# Designing a minibinder against YigP

The target is YigP, a gammaproteobacterial protein clustered with ubiquinone biosynthetic genes.

Target sequence: MPFTPLVTAGIETALNTFLWRDKALKPARQRLLGKVLRVQLQDFATPVVLVFSERQVDVLSAWDGEADCTVITRLSVLPKLRNRQQLTALIRSGDLEVQGDLQVVQNMSPCATWQSLIPLNCWRPIPGDIVGRRRR

Starting binder: SDDDDDEEEVIRIIDEIRDEARRQGIPSREFREFLREMSSLLLRLRREGADADTMRLVAIIILNGAEVFLRRYGVDLGRFRALIREILRRAQ

Computed backbone of the complex, before any changes:
Amino acid sequence: MPFTPLVTAGIETALNTFLWRDKALKPARQRLLGKVLRVQLQDFATPVVLVFSERQVDVLSAWDGEADCTVITRLSVLPKLRNRQQLTALIRSGDLEVQGDLQVVQNMSPCATWQSLIPLNCWRPIPGDIVGRRRR
Amino acid sequence: SDDDDDEEEVIRIIDEIRDEARRQGIPSREFREFLREMSSLLLRLRREGADADTMRLVAIIILNGAEVFLRRYGVDLGRFRALIREILRRAQ
Repeated sequence: MPFTPLVTAGIETALNTFLWRDKALKPARQRLLGKVLRVQLQDFATPVVLVFSERQVDVLSAWDGEADCTVITRLSVLPKLRNRQQLTALIRSGDLEVQGDLQVVQNMSPCATWQSLIPLNCWRPIPGDIVGRRRR
Repeated sequence: SDDDDDEEEVIRIIDEIRDEARRQGIPSREFREFLREMSSLLLRLRREGADADTMRLVAIIILNGAEVFLRRYGVDLGRFRALIREILRRAQ
């Protein structure tokens, strides 16, 4: 299933908003500087290629050069990448395969914190219950 | 019949986003194809039992892709965000 340009633009916008809004992610961004991460999602025929630079991450659907790291996984696995311990477990279970420089994907793990992923914060689910009201 | 409202409502909300863009004079096959692609993805993931975190990830892509496109035309993004937020709510 080929990506339309708006899909990669949407991913790119989300990543750049997230990565540059949270100052706690600066060390991870600096370790990723100059790296190319190829993400092959088995759900799609087209890879997602992340190119890290000083000012932004570029998201591409094609890359002529070598990637420093290639991750092969499914879309449903990506939200599970919350820390390095979960990354290790996913590799051992076979849910995620890493080729090349493992440190690239390890540096991405802090960046995958879901709590900071939203420019609008309204994308977090509303809790299942509403505690009683005090006013009217 | 059970959660049938949610599946058909998601499709209806995506159609409403497309219709709102058309009403505002935004003539784009690119935007319609993007929305169709994302709607098909959401419906497939739900049918396959994807968890809420996965559905939320896709909703974030839809929101940002729509914002990239719609910002070119100076439209009020608030209504589009409200519609996309409703998609995320029903994807749970």

All structures and binding effects here come from computation, not measurement.

## Around the target's Leu6 and Leu75

What does Phe69Glu do to predicted binding, given that Phe69, in binder helix 3, rests against target Leu6? Decline. Glu69 still reaches Leu6, but binder Glu30 no longer does. A charged group is probably a poor partner for this nonpolar residue. The starting binder remains the reference, the best design so far.

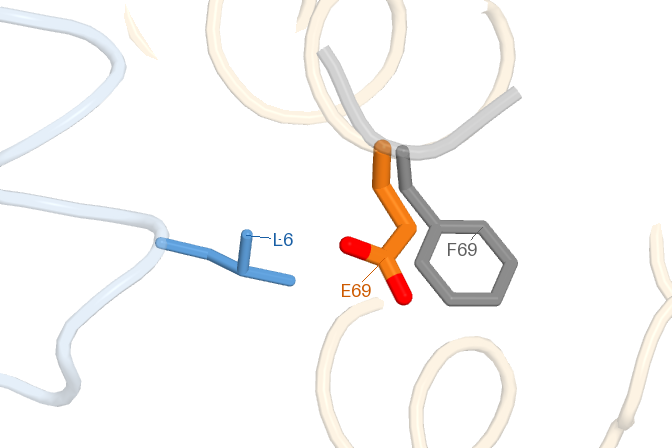
Phe69Glu beside target Leu6, with the old side chain gray, the new one orange and target residues blue. Throughout, dashed lines are the polar contacts of just the one model drawn; the description keeps to bonds found in a majority of the models.

Val58, in helix 3, grazes target Leu75. Does Val58Arg leave predicted affinity intact? No, it drops sharply. No reliable binding arrangement emerges, perhaps because a long, charged side chain cannot fit this nonpolar spot.

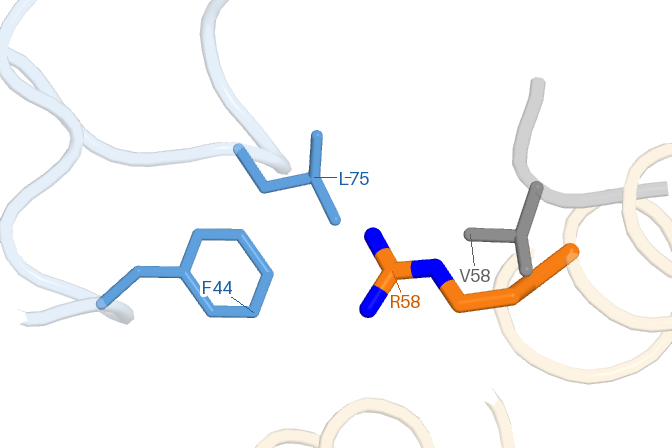
Val58Arg overlaid on the reference complex, near target Phe44 and Leu75.

Phe31, in helix 2, just brushes target Leu6. Is Phe31Arg predicted to bind tighter, looser or the same? Much looser. Arg31 finds no lasting partner and the binder shifts. Its Glu37 and Arg44 gain contacts, but Glu30 loses target Leu6 and Phe34 loses target Val7. The ring may have supported the binder's own fold.

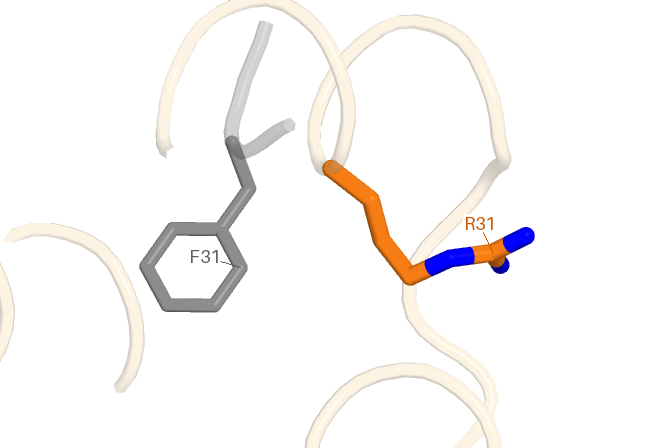
Phe31Arg, with no target residue near enough to show.

Binder Glu30 touches target Leu6, Leu45 grazes Leu75, and Asp53 meets Pro79 and forms a salt bridge with Arg82. What is the predicted consequence of Glu30Phe/Leu45Val/Asp53Val? A steep decline. The model finds no convincing complex. Losing the salt bridge could contribute, but the three mutations cannot be separated.

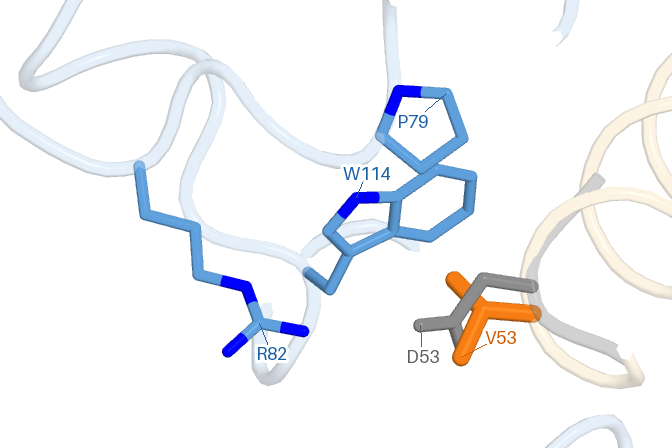
Asp53Val overlaid on the reference complex, near target Pro79, Arg82 and Trp114.

Binder Phe34 covers target Leu6 and Val7, Leu57 lies against Leu78 and Trp114, and Arg81 skims Trp123. Does predicted affinity survive Phe34Asn/Leu57Val/Arg81Ile intact? No, it drops. In a shifted complex, Asn34 keeps only Leu6, Val57 meets Pro79 instead, and Ile81 settles against Trp123. Binder Glu37 also loses a hydrogen bond to target Thr4. Smaller side chains at 34 and 57 may cover too little nonpolar surface.

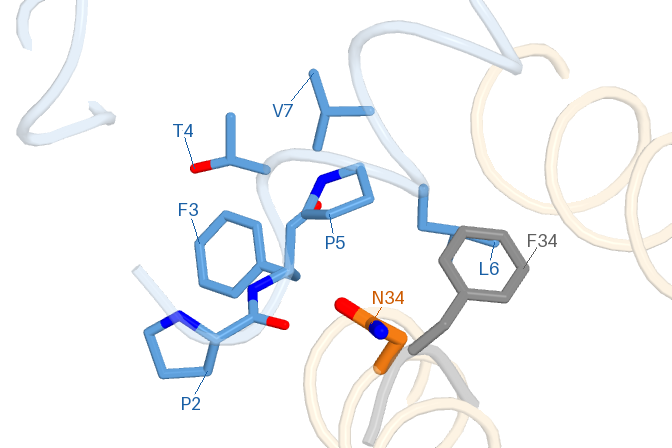
Phe34Asn beside the target stretch from Pro2 to Val7.

## Helix 3 and the target's two ends

Val68, in helix 3, presses against target Ala9. What is the predicted verdict on Val68Ala: tighter, looser or the same? Tighter. Ala68 only skims target Ala9 and Thr13, while the binder shifts and its Phe31 gains firmer contact with target Leu6. A smaller side chain may let the helices seat better. This design becomes the reference.

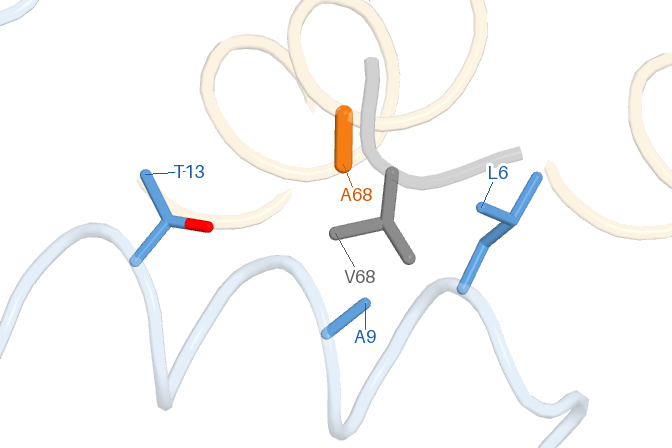
Val68Ala near target Leu6, Ala9 and Thr13.

Ala59, also in helix 3, lightly touches target Ile130. How would you sum up the predicted effect of Ala59Ile? A large decline. Ile59 holds no lasting contact, the binder moves, and its Leu57 loses target Trp114. The branched side chain may be too bulky here.

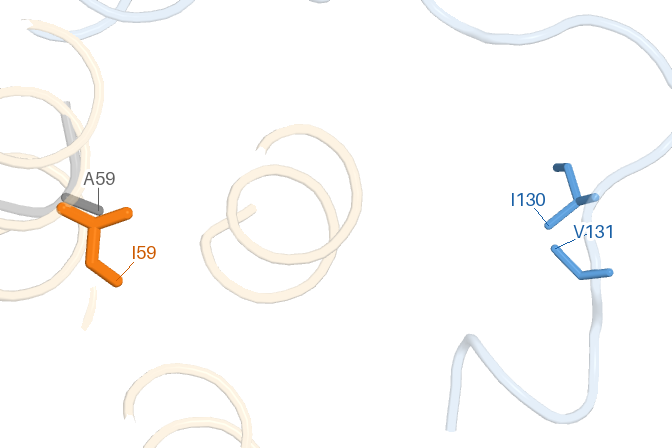
Ala59Ile near target Ile130 and Val131.

Binder Met38 touches target Val7, and Glu67 lies against Trp123 and hydrogen-bonds to it. The binder's terminal Gln92 contacts target Asp129 and Ile130, with hydrogen bonds to the backbone of Gly128 and Ile130. Does Met38Tyr/Glu67Leu/Gln92Asn preserve predicted affinity? No, it falls steeply. Tyr38 keeps Val7, but Leu67 and Asn92 disengage as the binder shifts. Leucine's side chain cannot hydrogen-bond to the tryptophan, which may be part of the cost.

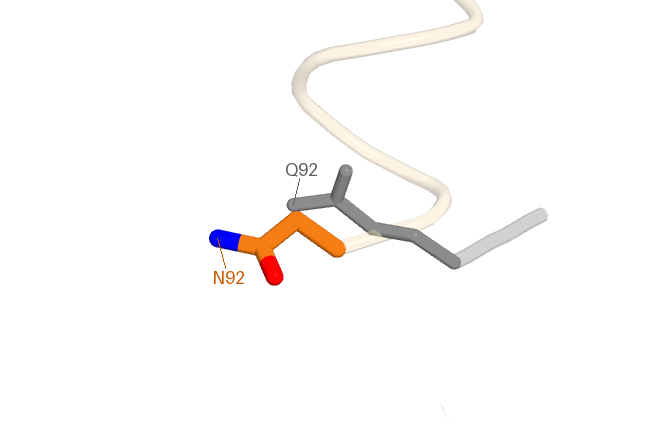
Gln92Asn, with no target residue near enough to show.

With binder Glu67 bonded to target Trp123, Phe69 against Leu6, and Leu77 in helix 4 making no regular contact, is Glu67Lys/Phe69His/Leu77Gln predicted to be tighter, looser or the same? Much looser. No dependable complex forms. Lysine cannot accept the tryptophan's hydrogen bond, and the other two mutations reduce nonpolar character, so any of them could contribute.

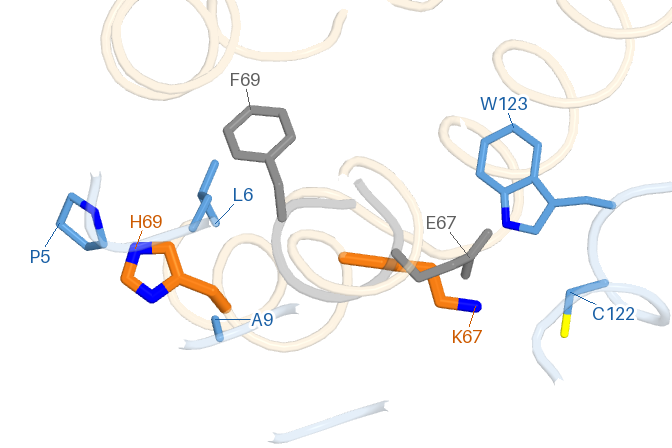
Glu67Lys and Phe69His overlaid on the reference complex, near target Leu6, Ala9 and Trp123.

## Phe44, Pro79 and the interface edges

Binder Phe34 contacts target Leu6 and Val7, Leu41 meets Phe44, and Phe69 meets Leu6. In brief, what does Phe34Tyr/Leu41Phe/Phe69Leu do to predicted binding? It causes a large decline. Phe41 adds target Met1 and Leu69 keeps Leu6, but Tyr34 loses Val7. The binder shifts, its Phe31 leaving Leu6 and its Leu63 leaving Trp123. Side-chain shape seems to matter as well as hydrophobicity.

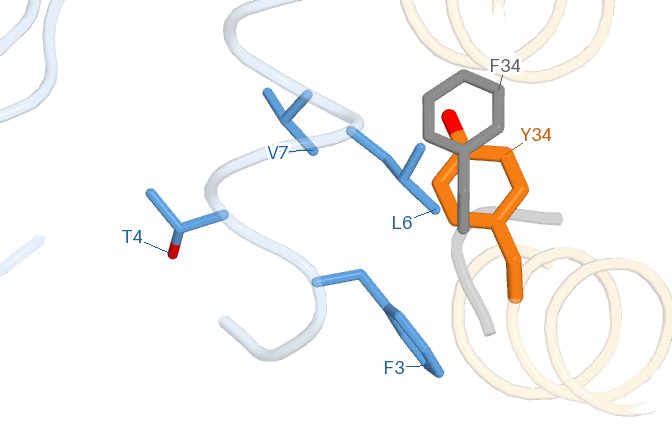
Phe34Tyr beside target Phe3, Thr4, Leu6 and Val7.

Binder Asp53 now touches target Pro79, Leu63 touches Trp123, and Gln92 bonds to the target's tail. Does Asp53Lys/Leu63Met/Gln92Met leave predicted affinity intact? Yes, roughly. Lys53 keeps Pro79 despite the like charge of nearby target Arg82, Met63 keeps Trp123, and Met92 lets go. Binder Phe31 and Leu57 also lose contacts. Neither the acid at 53 nor the tail's hydrogen bonds appear essential. The reference stays.

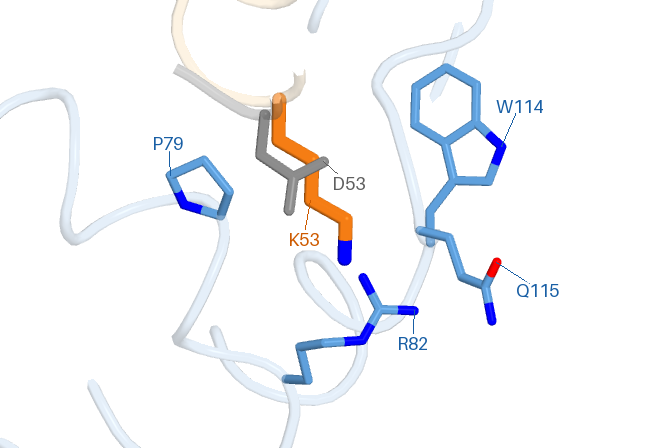
Asp53Lys near target Pro79, Arg82, Trp114 and Gln115.

Glu7, in binder helix 1, has no regular contact with the target. Is the prediction for Glu7Ala tighter, looser or the same? Much looser. Ala7 makes no lasting contact either, but the binder shifts, bringing its Glu48 near the like-charged target Asp43. The effect is presumably indirect.

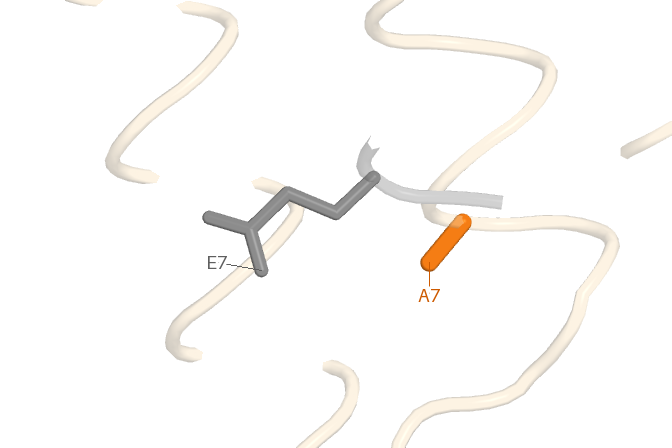
Glu7Ala, with no target residue near enough to show.

Binder Glu67 and Ile84 both touch target Trp123, and Phe69 touches Leu6. What is the predicted consequence of Glu67Val/Phe69Ile/Ile84Trp? A severe decline. The binder finds no credible placement. Every design replacing Glu67 has fared badly, suggesting that its hydrogen bond matters, though each carries other mutations too.

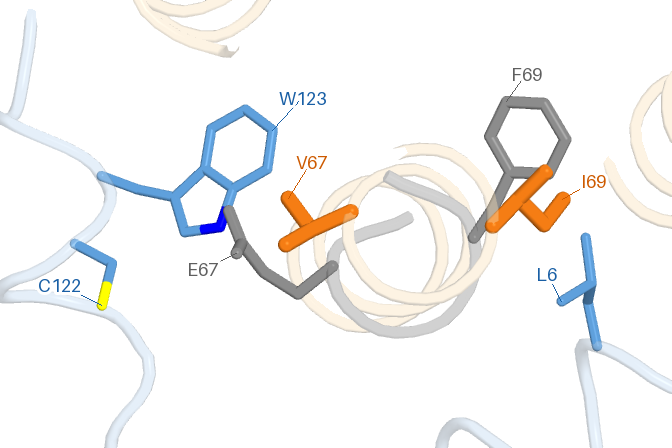
Glu67Val and Phe69Ile overlaid on the reference complex, near target Leu6, Cys122 and Trp123.

## The target's N-terminus and Leu117

Glu37, in binder helix 2, now only grazes target Thr4, Phe69 rests on Leu6, and Leu88 in helix 4 has no regular partner. Does Glu37Phe/Phe69Tyr/Leu88Tyr leave predicted affinity intact? No, it actually increases. Phe37 lies against target Met1, Phe3 and Val7, Tyr69 keeps Leu6, and Tyr88 stays unengaged. As the binder shifts, its Arg56 gains target Leu120, while Phe31 and Met38 lose contacts. A ring on the nonpolar N-terminus is a plausible explanation, but no design isolates it. All three mutations join the reference.

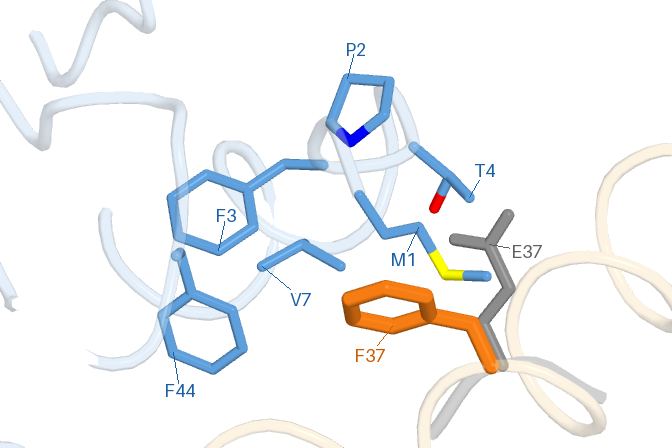
Glu37Phe beside target Met1, Phe3, Val7 and Phe44.

Binder Glu8 has no regular target contact, Leu57 touches target Leu78 and Pro79, and Ile60 touches Leu117 and Leu120. What is the predicted verdict on Glu8Arg/Leu57Ile/Ile60Val? About the same. Arg8 stays unengaged, Ile57 keeps only Pro79, and Val60 merely brushes target Ala14. This region seems to tolerate modest changes among aliphatic side chains. The reference stays.

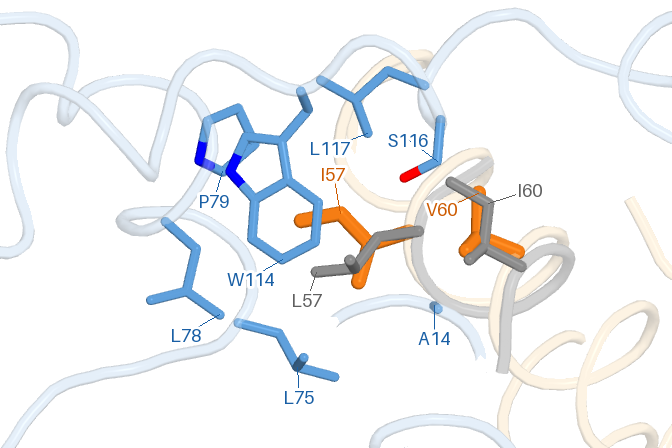
Leu57Ile and Ile60Val near target Ala14, Leu78, Pro79 and Leu117.

Binder Glu7 still has no lasting target contact. What does Glu7Ala do to predicted binding in this reference? It brings a large decline. Ala7 remains unengaged, while binder Arg56 loses target Leu120 and Leu63 loses Trp123. The contacts do not explain how the mutation causes this.

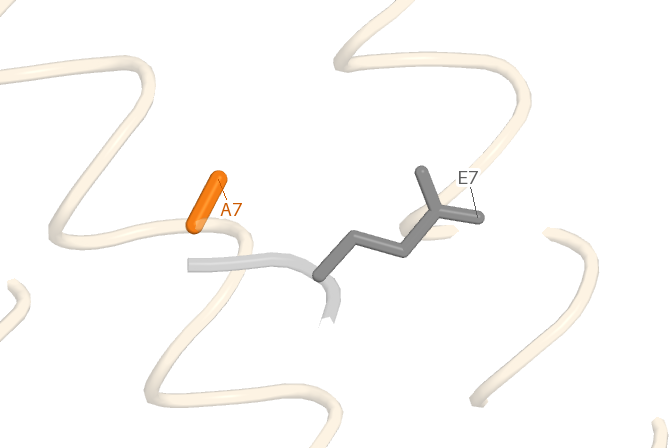
Glu7Ala in the updated reference, with no target residue near enough to show.

## The whole interface

The best design is the starting binder with Glu37Phe/Val68Ala/Phe69Tyr/Leu88Tyr. Its predicted binding is far better than at the start, and its interface is modelled with confidence.

Final sequence: SDDDDDEEEVIRIIDEIRDEARRQGIPSREFREFLRFMSSLLLRLRREGADADTMRLVAIIILNGAEAYLRRYGVDLGRFRALIREIYRRAQ

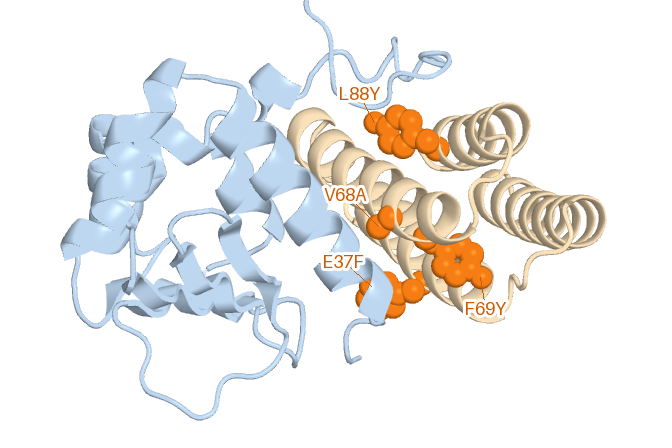
The final complex, with the target pale blue, the binder pale orange and mutated side chains as orange spheres.

The predictions favor aromatic side chains over the target's nonpolar N-terminal region: binder Phe34 on Leu6 and Val7, Phe37 on Met1, Phe3 and Val7, and Tyr69 on Leu6. Binder Leu41 covers target Phe44.

Along helix 3, they favor aliphatic residues at 57, 60 and 61, facing target Leu78 and Pro79, Leu117 and Leu120, and Val7 and Ile11, respectively. Binder Thr54 meets target Leu75 and Ser76, and Asn64 lies across Gly10, Thr13 and Ala14, though neither was varied. Alanine is preferred at 59 and 68. Binder Leu63, Arg81, Ile84 and Arg85 surround target Trp123, while positions 53 and 92 appear more forgiving.

The predictions argue against arginine at 31 or 58, glutamate at 69, extra bulk at 59 and, less certainly, replacing Phe34 or Glu67. They also favor keeping binder Glu7, even though it makes no lasting contact with the target.